The target is a DUF5629 domain-containing protein.

Target sequence: MNFMTTIPTTLLAALEATTMLEIDGLHAWDFSLGEELNVECMDGRERKVWRFTTAQIDAATFDESLQSWVINDGNADHRIICCLDAFTPSDEDDSAQD

Starting binder sequence: SNPLKNFYVRVFRPILEEQKRKAKEHGLERRFASSVDSLEYLINRLEAVEDDEEEIERLRRLGIKNAKFLISVIEKAIAQ

Folding the sequences together gives this model.
């Protein structure tokens, strides 16, 4: 049948599919998804780091009007945009392996 | 591993400077400031790291990923 190029229904699925993300309008030069989601950005010379638990990821909601995820870190809401097509599909894994 | 990190610092730094030049030339400095600052931070980290082979490899991979991203987004913005 048709292949599905759909928006992932959960933040976890979006994080697993994405190559790059933004948080609160900042480019995340590193993020890792293990026991927790760790996201690192530079805001000028200030290094900013966020950590989100699995429970916080599961509680995240998608804002359809702004096409972004809202996740709370225990203190504040943050907006995450997953850049699912930051690189063209034609280049994706031809020689992406190390 | 130390020779390899020096090689990558020498690769990434000209890329960073070229992208900064392009951004300035086209009035895009604010738009891509976070991405530029990120690559610069990674280069500085890679240059400063010593005998931590795992960290060197991690920073190398992040450097490649972020340099490719920066090139791509600036190229797209200039083409608009």
């Amino acid at each position: 049948m048709n292949f599905m190029t759909t928006i992932p229904t959960t933040l976890l699925a979006a994080l697993e599919a994405t190559t790059m993300l933004e948080i609160d309008g900042l480019h995340a030069w590193d993020f890792s998804l293990g026991e927790e989601l760790n996201v690192e950005c530079m805001d000028g010379r200030e290094r900013k780091v966020w950590r989100f638990t699995t429970a916080q990821i599961d509680a995240a909601t998608f804002d359809e009007s702004l096409q972004s995820w809202v996740i709370n870190d225990g203190n504040a809401d943050h907006r995450i945009i997953c850049c699912l097509d930051a690189f063209t599909p034609s280049d994706e894994d031809d020689s992406a392996q190390d | 591993s130390n020779p390899l990190k020096n090689f990558y610092v020498r690769v990434f730094r000209p890329i960073l400077e070229e992208q900064k030049r392009k951004a300035k030339e086209h009035g895009l400095e604010r738009r891509f400031a976070s991405s530029v600052d990120s690559l610069e931070y990674l280069i500085n980290r890679l240059e400063a790291v010593e005998d931590d082979e795992e960290e060197i490899e991690r920073l190398r991979r992040l450097g490649i990923k972020n340099a490719k991203f920066l090139i791509s987004v600036i190229e797209k913005a200039i083409a608009q």

Every structure described here, and every gain, loss or lack of change in binding, comes from computation rather than measurement.

## Mutant 1: N66P

The binder mutation N66P makes predicted binding much weaker. In the starting design, N66 on helix 3 hydrogen bonds to the target's H27 and to the backbone of its W29, and also lies against W29. The mutant cannot be placed reliably on the target. Proline lacks the side-chain amide and tends to disrupt a helix, and either could account for the loss.

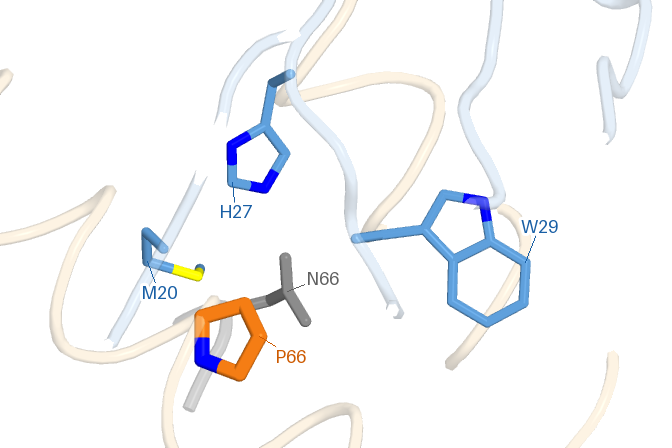
N66P overlaid on the earlier pose near target M20, H27 and W29, with the old side chain gray, the new one orange and target residues blue. These views use one predicted model apiece and draw its polar contacts as dashes; the discussion ignores those that don't recur across predictions.

## Mutant 2: E57R

E57R is expected to enhance affinity. Neither the glutamate nor the arginine at this helix 3 position keeps a steady contact with the target, so direct interactions do not explain the gain. The target is acidic overall, and reversing a negative charge on the binder may improve long-range attraction. This mutant becomes the best design so far.

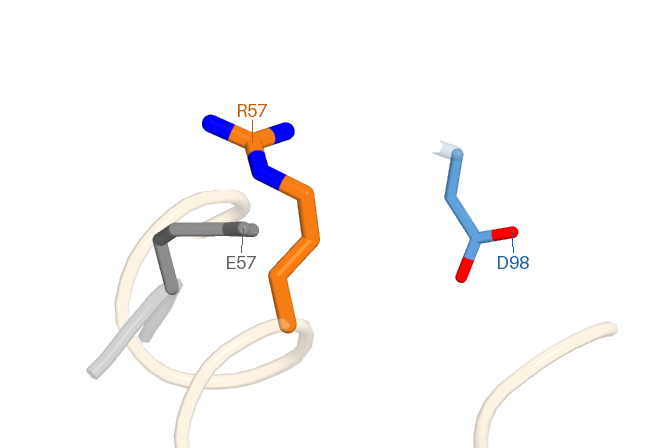
The binder mutation E57R, shown with target D98.

## Mutant 3: V73Q

With V73Q, predicted binding is far weaker than for the best design so far. V73, on helix 3, has no persistent target contact, yet the mutant has no dependable binding mode. The contacts offer no explanation, although a longer, polar side chain might disturb the binder's own packing.

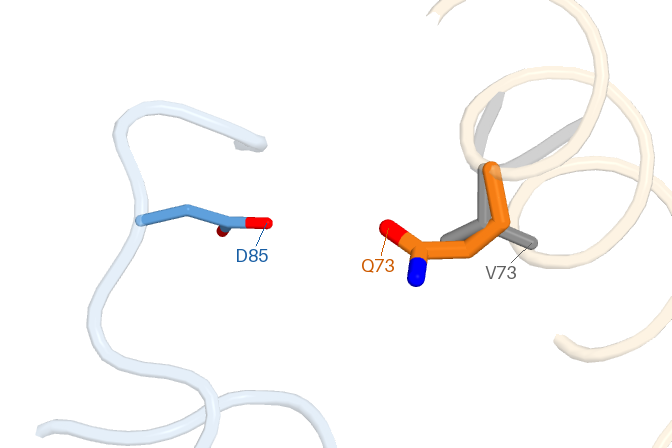
V73Q overlaid on the earlier pose, with target D85.

## Mutant 4: R61K and I64L

Together, R61K and I64L are expected to reduce affinity. Both are conservative changes on helix 3. The binder's K61 grazes target D94 just as R61 does, while L64 loses the marginal contact that I64 has with target D93. These small differences hardly explain the outcome, and neither mutation can be singled out.

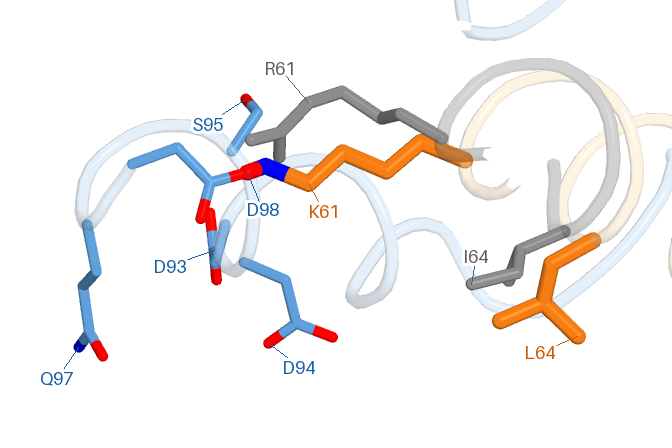
R61K and I64L, shown with target D93, D94, S95, Q97 and D98.

## Mutant 5: S35A

Predicted binding is weaker with S35A. The serine, on helix 2, rests against the target's H27, whereas the alanine only brushes it. The binder also shifts: its R30 gains a hydrogen bond to the backbone of target D24 and contact with G25, and its R31 meets target E22. These additions apparently do not compensate in the altered pose, and serine is retained.

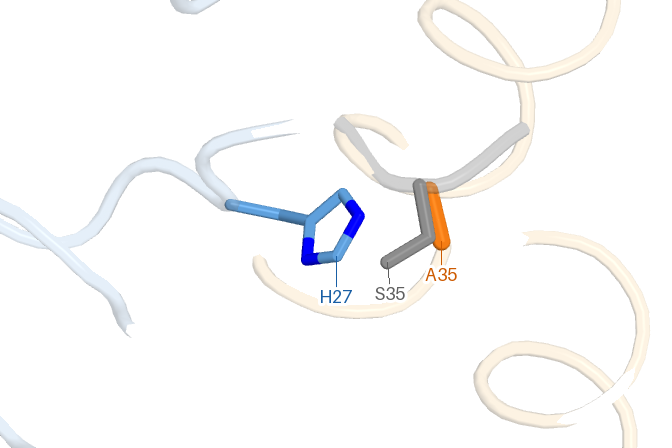
S35A, shown with target H27.

## Mutant 6: D37N

The helix 2 mutation D37N is expected to reduce affinity. The aspartate sits against G44 in a target loop, and the asparagine forms a hydrogen bond to that residue's backbone. The contacts therefore give no clear reason for the decline, and show that a new hydrogen bond need not improve a design.

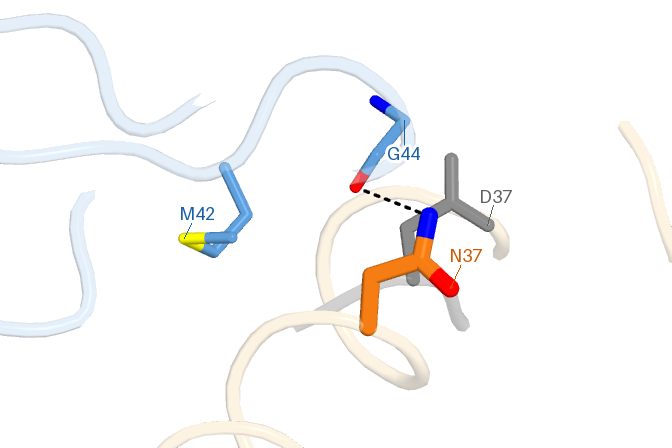
D37N, shown with target M42 and G44.

## Mutant 7: S38G

S38G gives stronger predicted binding. On helix 2, S38 presses against the target's W29, while glycine makes only light contact with W29 and M42. Elsewhere, the binder's Y41 gains packing against target R47, and its S34 loses a hydrogen bond to the backbone of target M42. Glycine usually costs helix stability, but removing the side chain may let the helix settle more comfortably beside the bulky tryptophan. The best design so far now carries E57R and S38G.

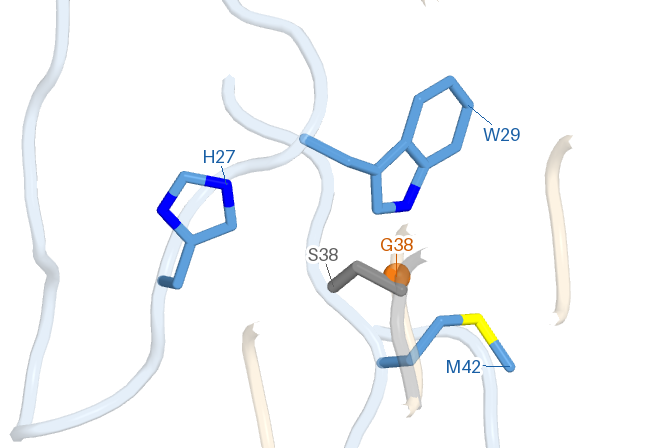
S38G, shown with target H27, W29 and M42.

## Mutant 8: K68R

K68R is expected to reduce affinity sharply. The lysine on helix 3 lies against the target's F87, and with arginine the binder's position becomes uncertain. Because the charge is preserved, shape is the more plausible cause: the broad guanidinium group may fit less well beside this aromatic loop residue than a slender lysine does.

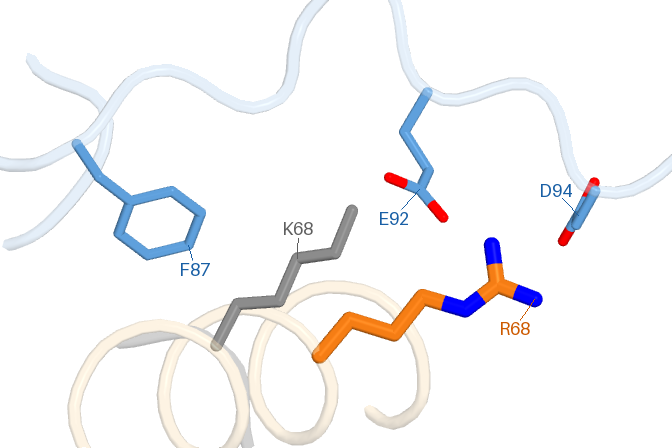
K68R overlaid on the earlier pose, with target F87, E92 and D94.

## Mutant 9: L62Y

Predicted binding becomes much weaker with L62Y. The leucine, on helix 3, fits against W29 and D30 in a target strand, offering a compact nonpolar surface to the tryptophan. No reliable complex emerges with tyrosine, whose longer, rigid ring may be too large for this space.

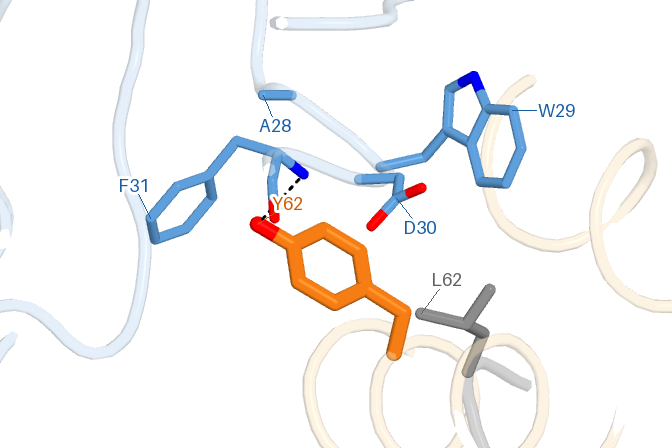
L62Y, shown with target A28, W29, D30 and F31.

## Mutant 10: L42Y and L62R

Combining L42Y with L62R is expected to reduce affinity greatly. The binder's L42 on helix 2 and L62 on helix 3 both contact target W29, and L62 also reaches D30. The double mutant has no well-defined position on the target. Larger, more polar side chains probably spoil the packing around the tryptophan, although the loss cannot be assigned to either mutation alone.

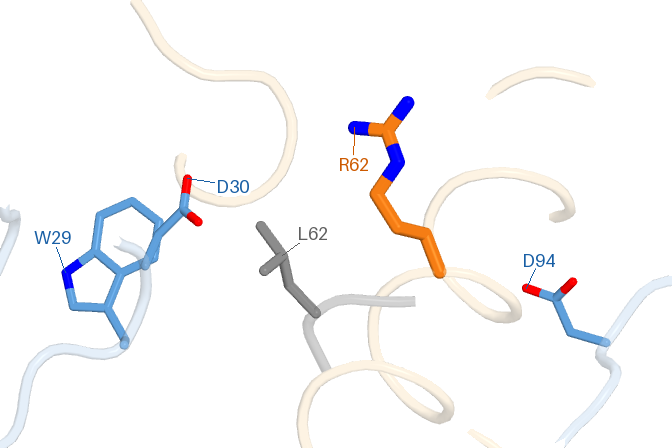
L62R overlaid on the earlier pose, with target W29, D30 and D94.

## Mutant 11: Y41D

For Y41D, predicted binding is far weaker. The tyrosine on helix 2 spans the target's W29, M42 and R47, and without it the model finds no convincing arrangement. Aspartate could in principle pair with the arginine, but it is short and charged, and probably cannot replace a ring that covers the neighbouring nonpolar side chains.

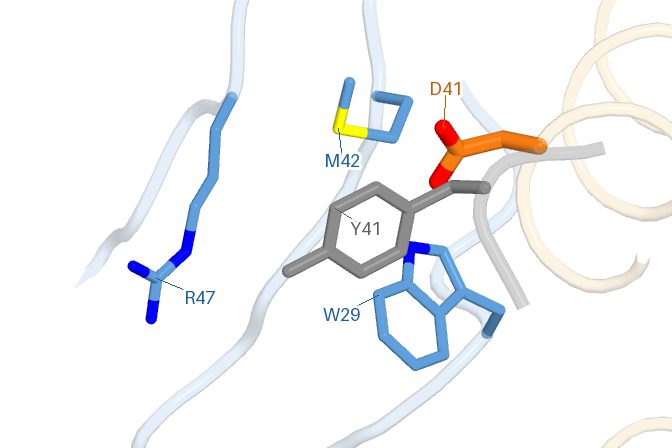
Y41D, shown with target W29, M42 and R47.

## Mutant 12: L62K

A large reduction in affinity is expected from L62K. The leucine's contacts with target W29 and D30 give way to an uncertain binding mode, even though lysine might seem a natural partner for the aspartate. Taken with L62Y, this suggests that the position needs both the modest size and the nonpolar character of leucine.

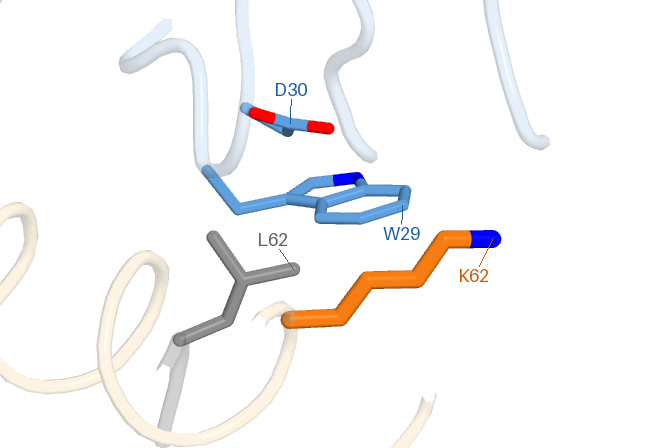
L62K overlaid on the earlier pose, with target W29 and D30.

## Mutant 13: F69I

F69I leaves predicted binding much weaker. The phenylalanine on helix 3 contacts the target's M20, H27 and F87, whereas isoleucine keeps only M20. Hydrophobicity alone thus appears insufficient. The shorter, branched side chain probably lacks the reach and flat face needed to engage the histidine and phenylalanine rings.

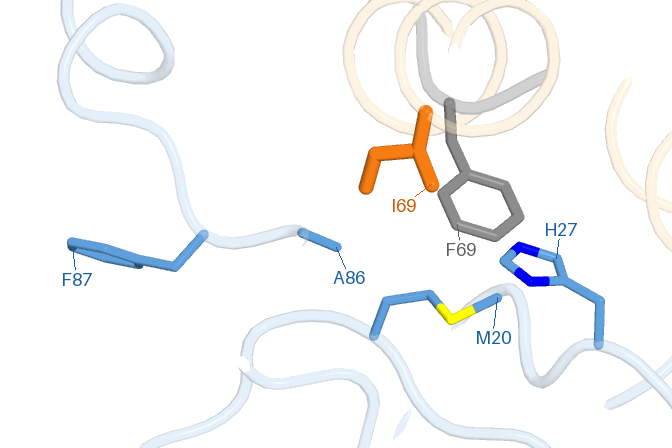
F69I, shown with target M20, H27, A86 and F87.

## Mutant 14: N66H

N66H is expected to reduce affinity severely, and the mutant cannot be positioned with confidence. Histidine can donate and accept hydrogen bonds, but its ring is bulkier than an amide and presents its polar atoms differently. It probably cannot reproduce the way asparagine links target H27 to the backbone of W29.

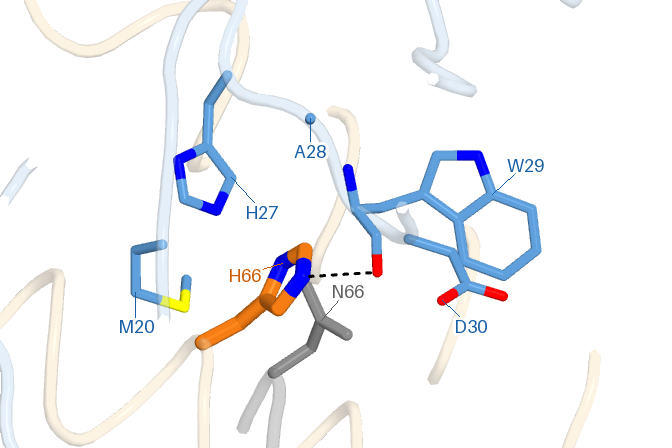
N66H, shown with target M20, H27, A28, W29 and D30.

## Mutant 15: S34D

With S34D, predicted binding is considerably weaker. The serine on helix 2 nestles against the target's L26 and hydrogen bonds to the backbone of H27, while the aspartate mutant has no trustworthy placement. A carboxylate normally cannot donate a hydrogen bond as a hydroxyl can, and burying its charge against this loop is likely to be costly.

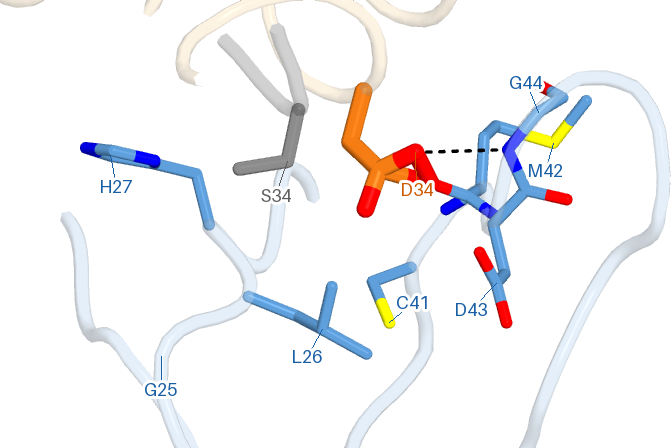
S34D, shown with target G25, L26, H27 and the stretch from C41 to G44.

## Mutant 16: L42F

L42F is expected to reduce affinity substantially. The leucine sits against target W29, and phenylalanine leaves the complex poorly defined despite being hydrophobic. Size or shape is the likely problem, a reading consistent with the earlier double mutant that places tyrosine here.

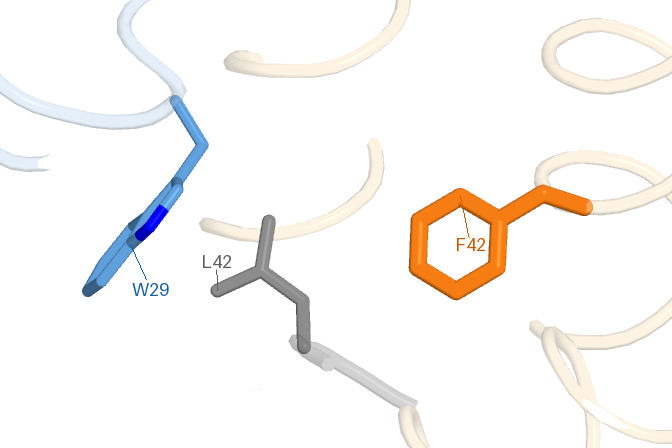
L42F overlaid on the earlier pose, with target W29.

## Mutant 17: D37Y and G38H

Predicted binding is far weaker when D37Y and G38H are introduced together. In the best design so far, D37 contacts target G44 and hydrogen bonds to its backbone, while G38 lightly meets W29 and M42. No credible docking geometry remains in the mutant. Adjacent rings may crowd a part of helix 2 that approaches the target closely, but their separate effects are unknown.

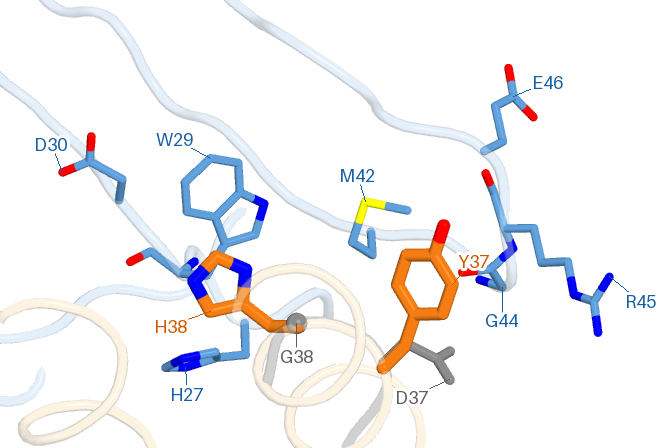
D37Y and G38H overlaid on the earlier pose, with target residues including W29, M42 and G44.

## Mutant 18: N66M

The mutation N66M is expected to reduce affinity markedly. Methionine could offer a nonpolar surface to target W29, but it cannot replace the asparagine's hydrogen bonds to H27 and the W29 backbone, and the binder's placement is again unresolved. The similar outcomes with proline, histidine and methionine point to a need for the particular size and bonding geometry of asparagine.

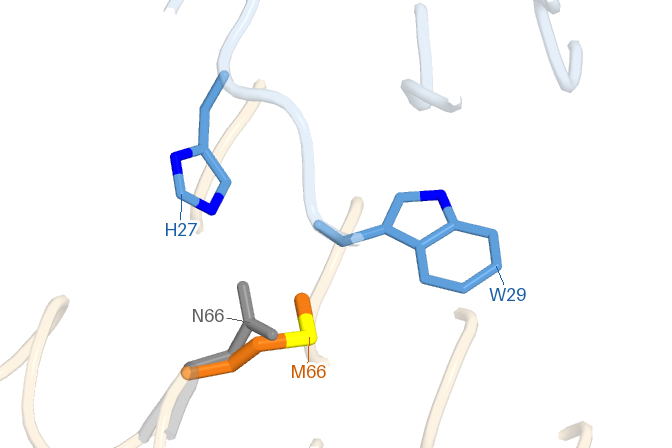
N66M overlaid on the earlier pose, with target H27 and W29.

## Mutant 19: S35A and D51G

S35A combined with D51G makes predicted binding stronger, and both mutations are kept. The binder's A35 now rests against target H27 as the serine does, while its loop position 51 has no lasting target contact before or after. The contacts do not explain the gain. Glycine might ease the loop, and losing a negative charge might suit the acidic target. S35A alone is unfavorable in mutant 5, but that design still has S38, so the difference cannot be credited to D51G alone.

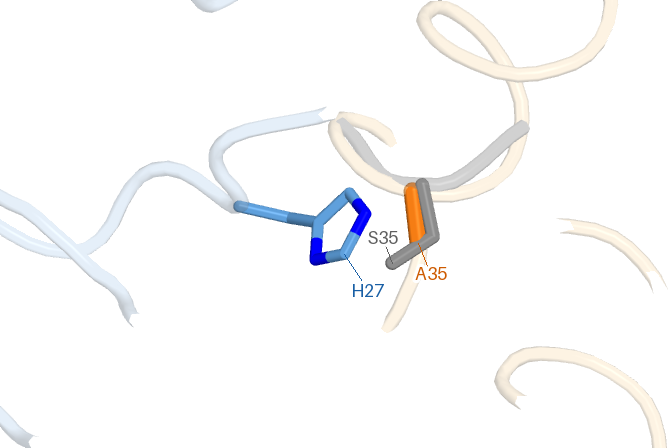
S35A, shown with target H27.

## The final design and the target's preferences

Mutant 19 is the best design overall, carrying S35A, S38G, D51G and E57R. Its predicted binding is much stronger than that of the starting design, and its interface is modelled with confidence.

Final binder sequence: SNPLKNFYVRVFRPILEEQKRKAKEHGLERRFASAVDGLEYLINRLEAVEGDEEEIRRLRRLGIKNAKFLISVIEKAIAQ

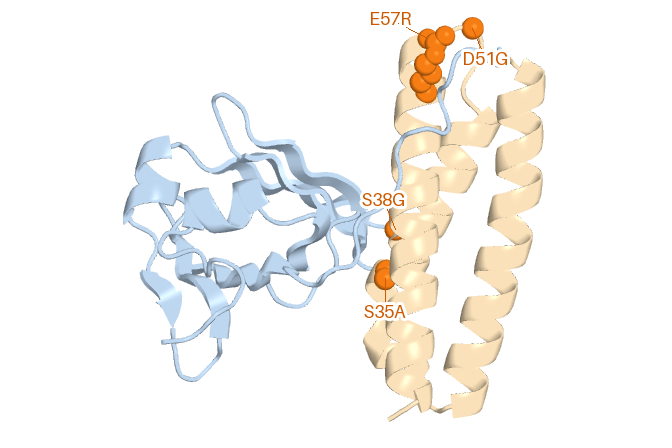
The final complex, with the target pale blue, the binder pale orange and the side chains that differ from the start as orange spheres.

The predictions favor a binder that fits closely around the target's W29 and H27. On the binder, this means leucines at 42 and 62 against the tryptophan, a tyrosine at 41 spanning target W29, M42 and R47, and a phenylalanine at 69 covering target M20, H27 and F87. The polar anchors are the binder's N66, bonded to H27 and the W29 backbone, and its S34, bonded to the H27 backbone. Small residues suit binder positions 35 and 38, although alanine at 35 is favored only alongside the other retained mutations.

Around this centre, the binder's D37 bonds to the backbone of target G44 and its K65 to that of target T19, while its R58 and K76 form salt bridges with target D30 and D85, respectively. The last three of these binder positions are untested by mutation. Less negative charge away from the interface may also help.

The predictions argue against rings at binder positions 42 and 62, charged replacements at 34, 41 and 62, and giving up the asparagine at 66 or the aromatic ring at 69. They also favor keeping the binder's D37, K68 and V73, a reminder that even conservative mutations, or ones with no steady target contact, can weaken predicted binding.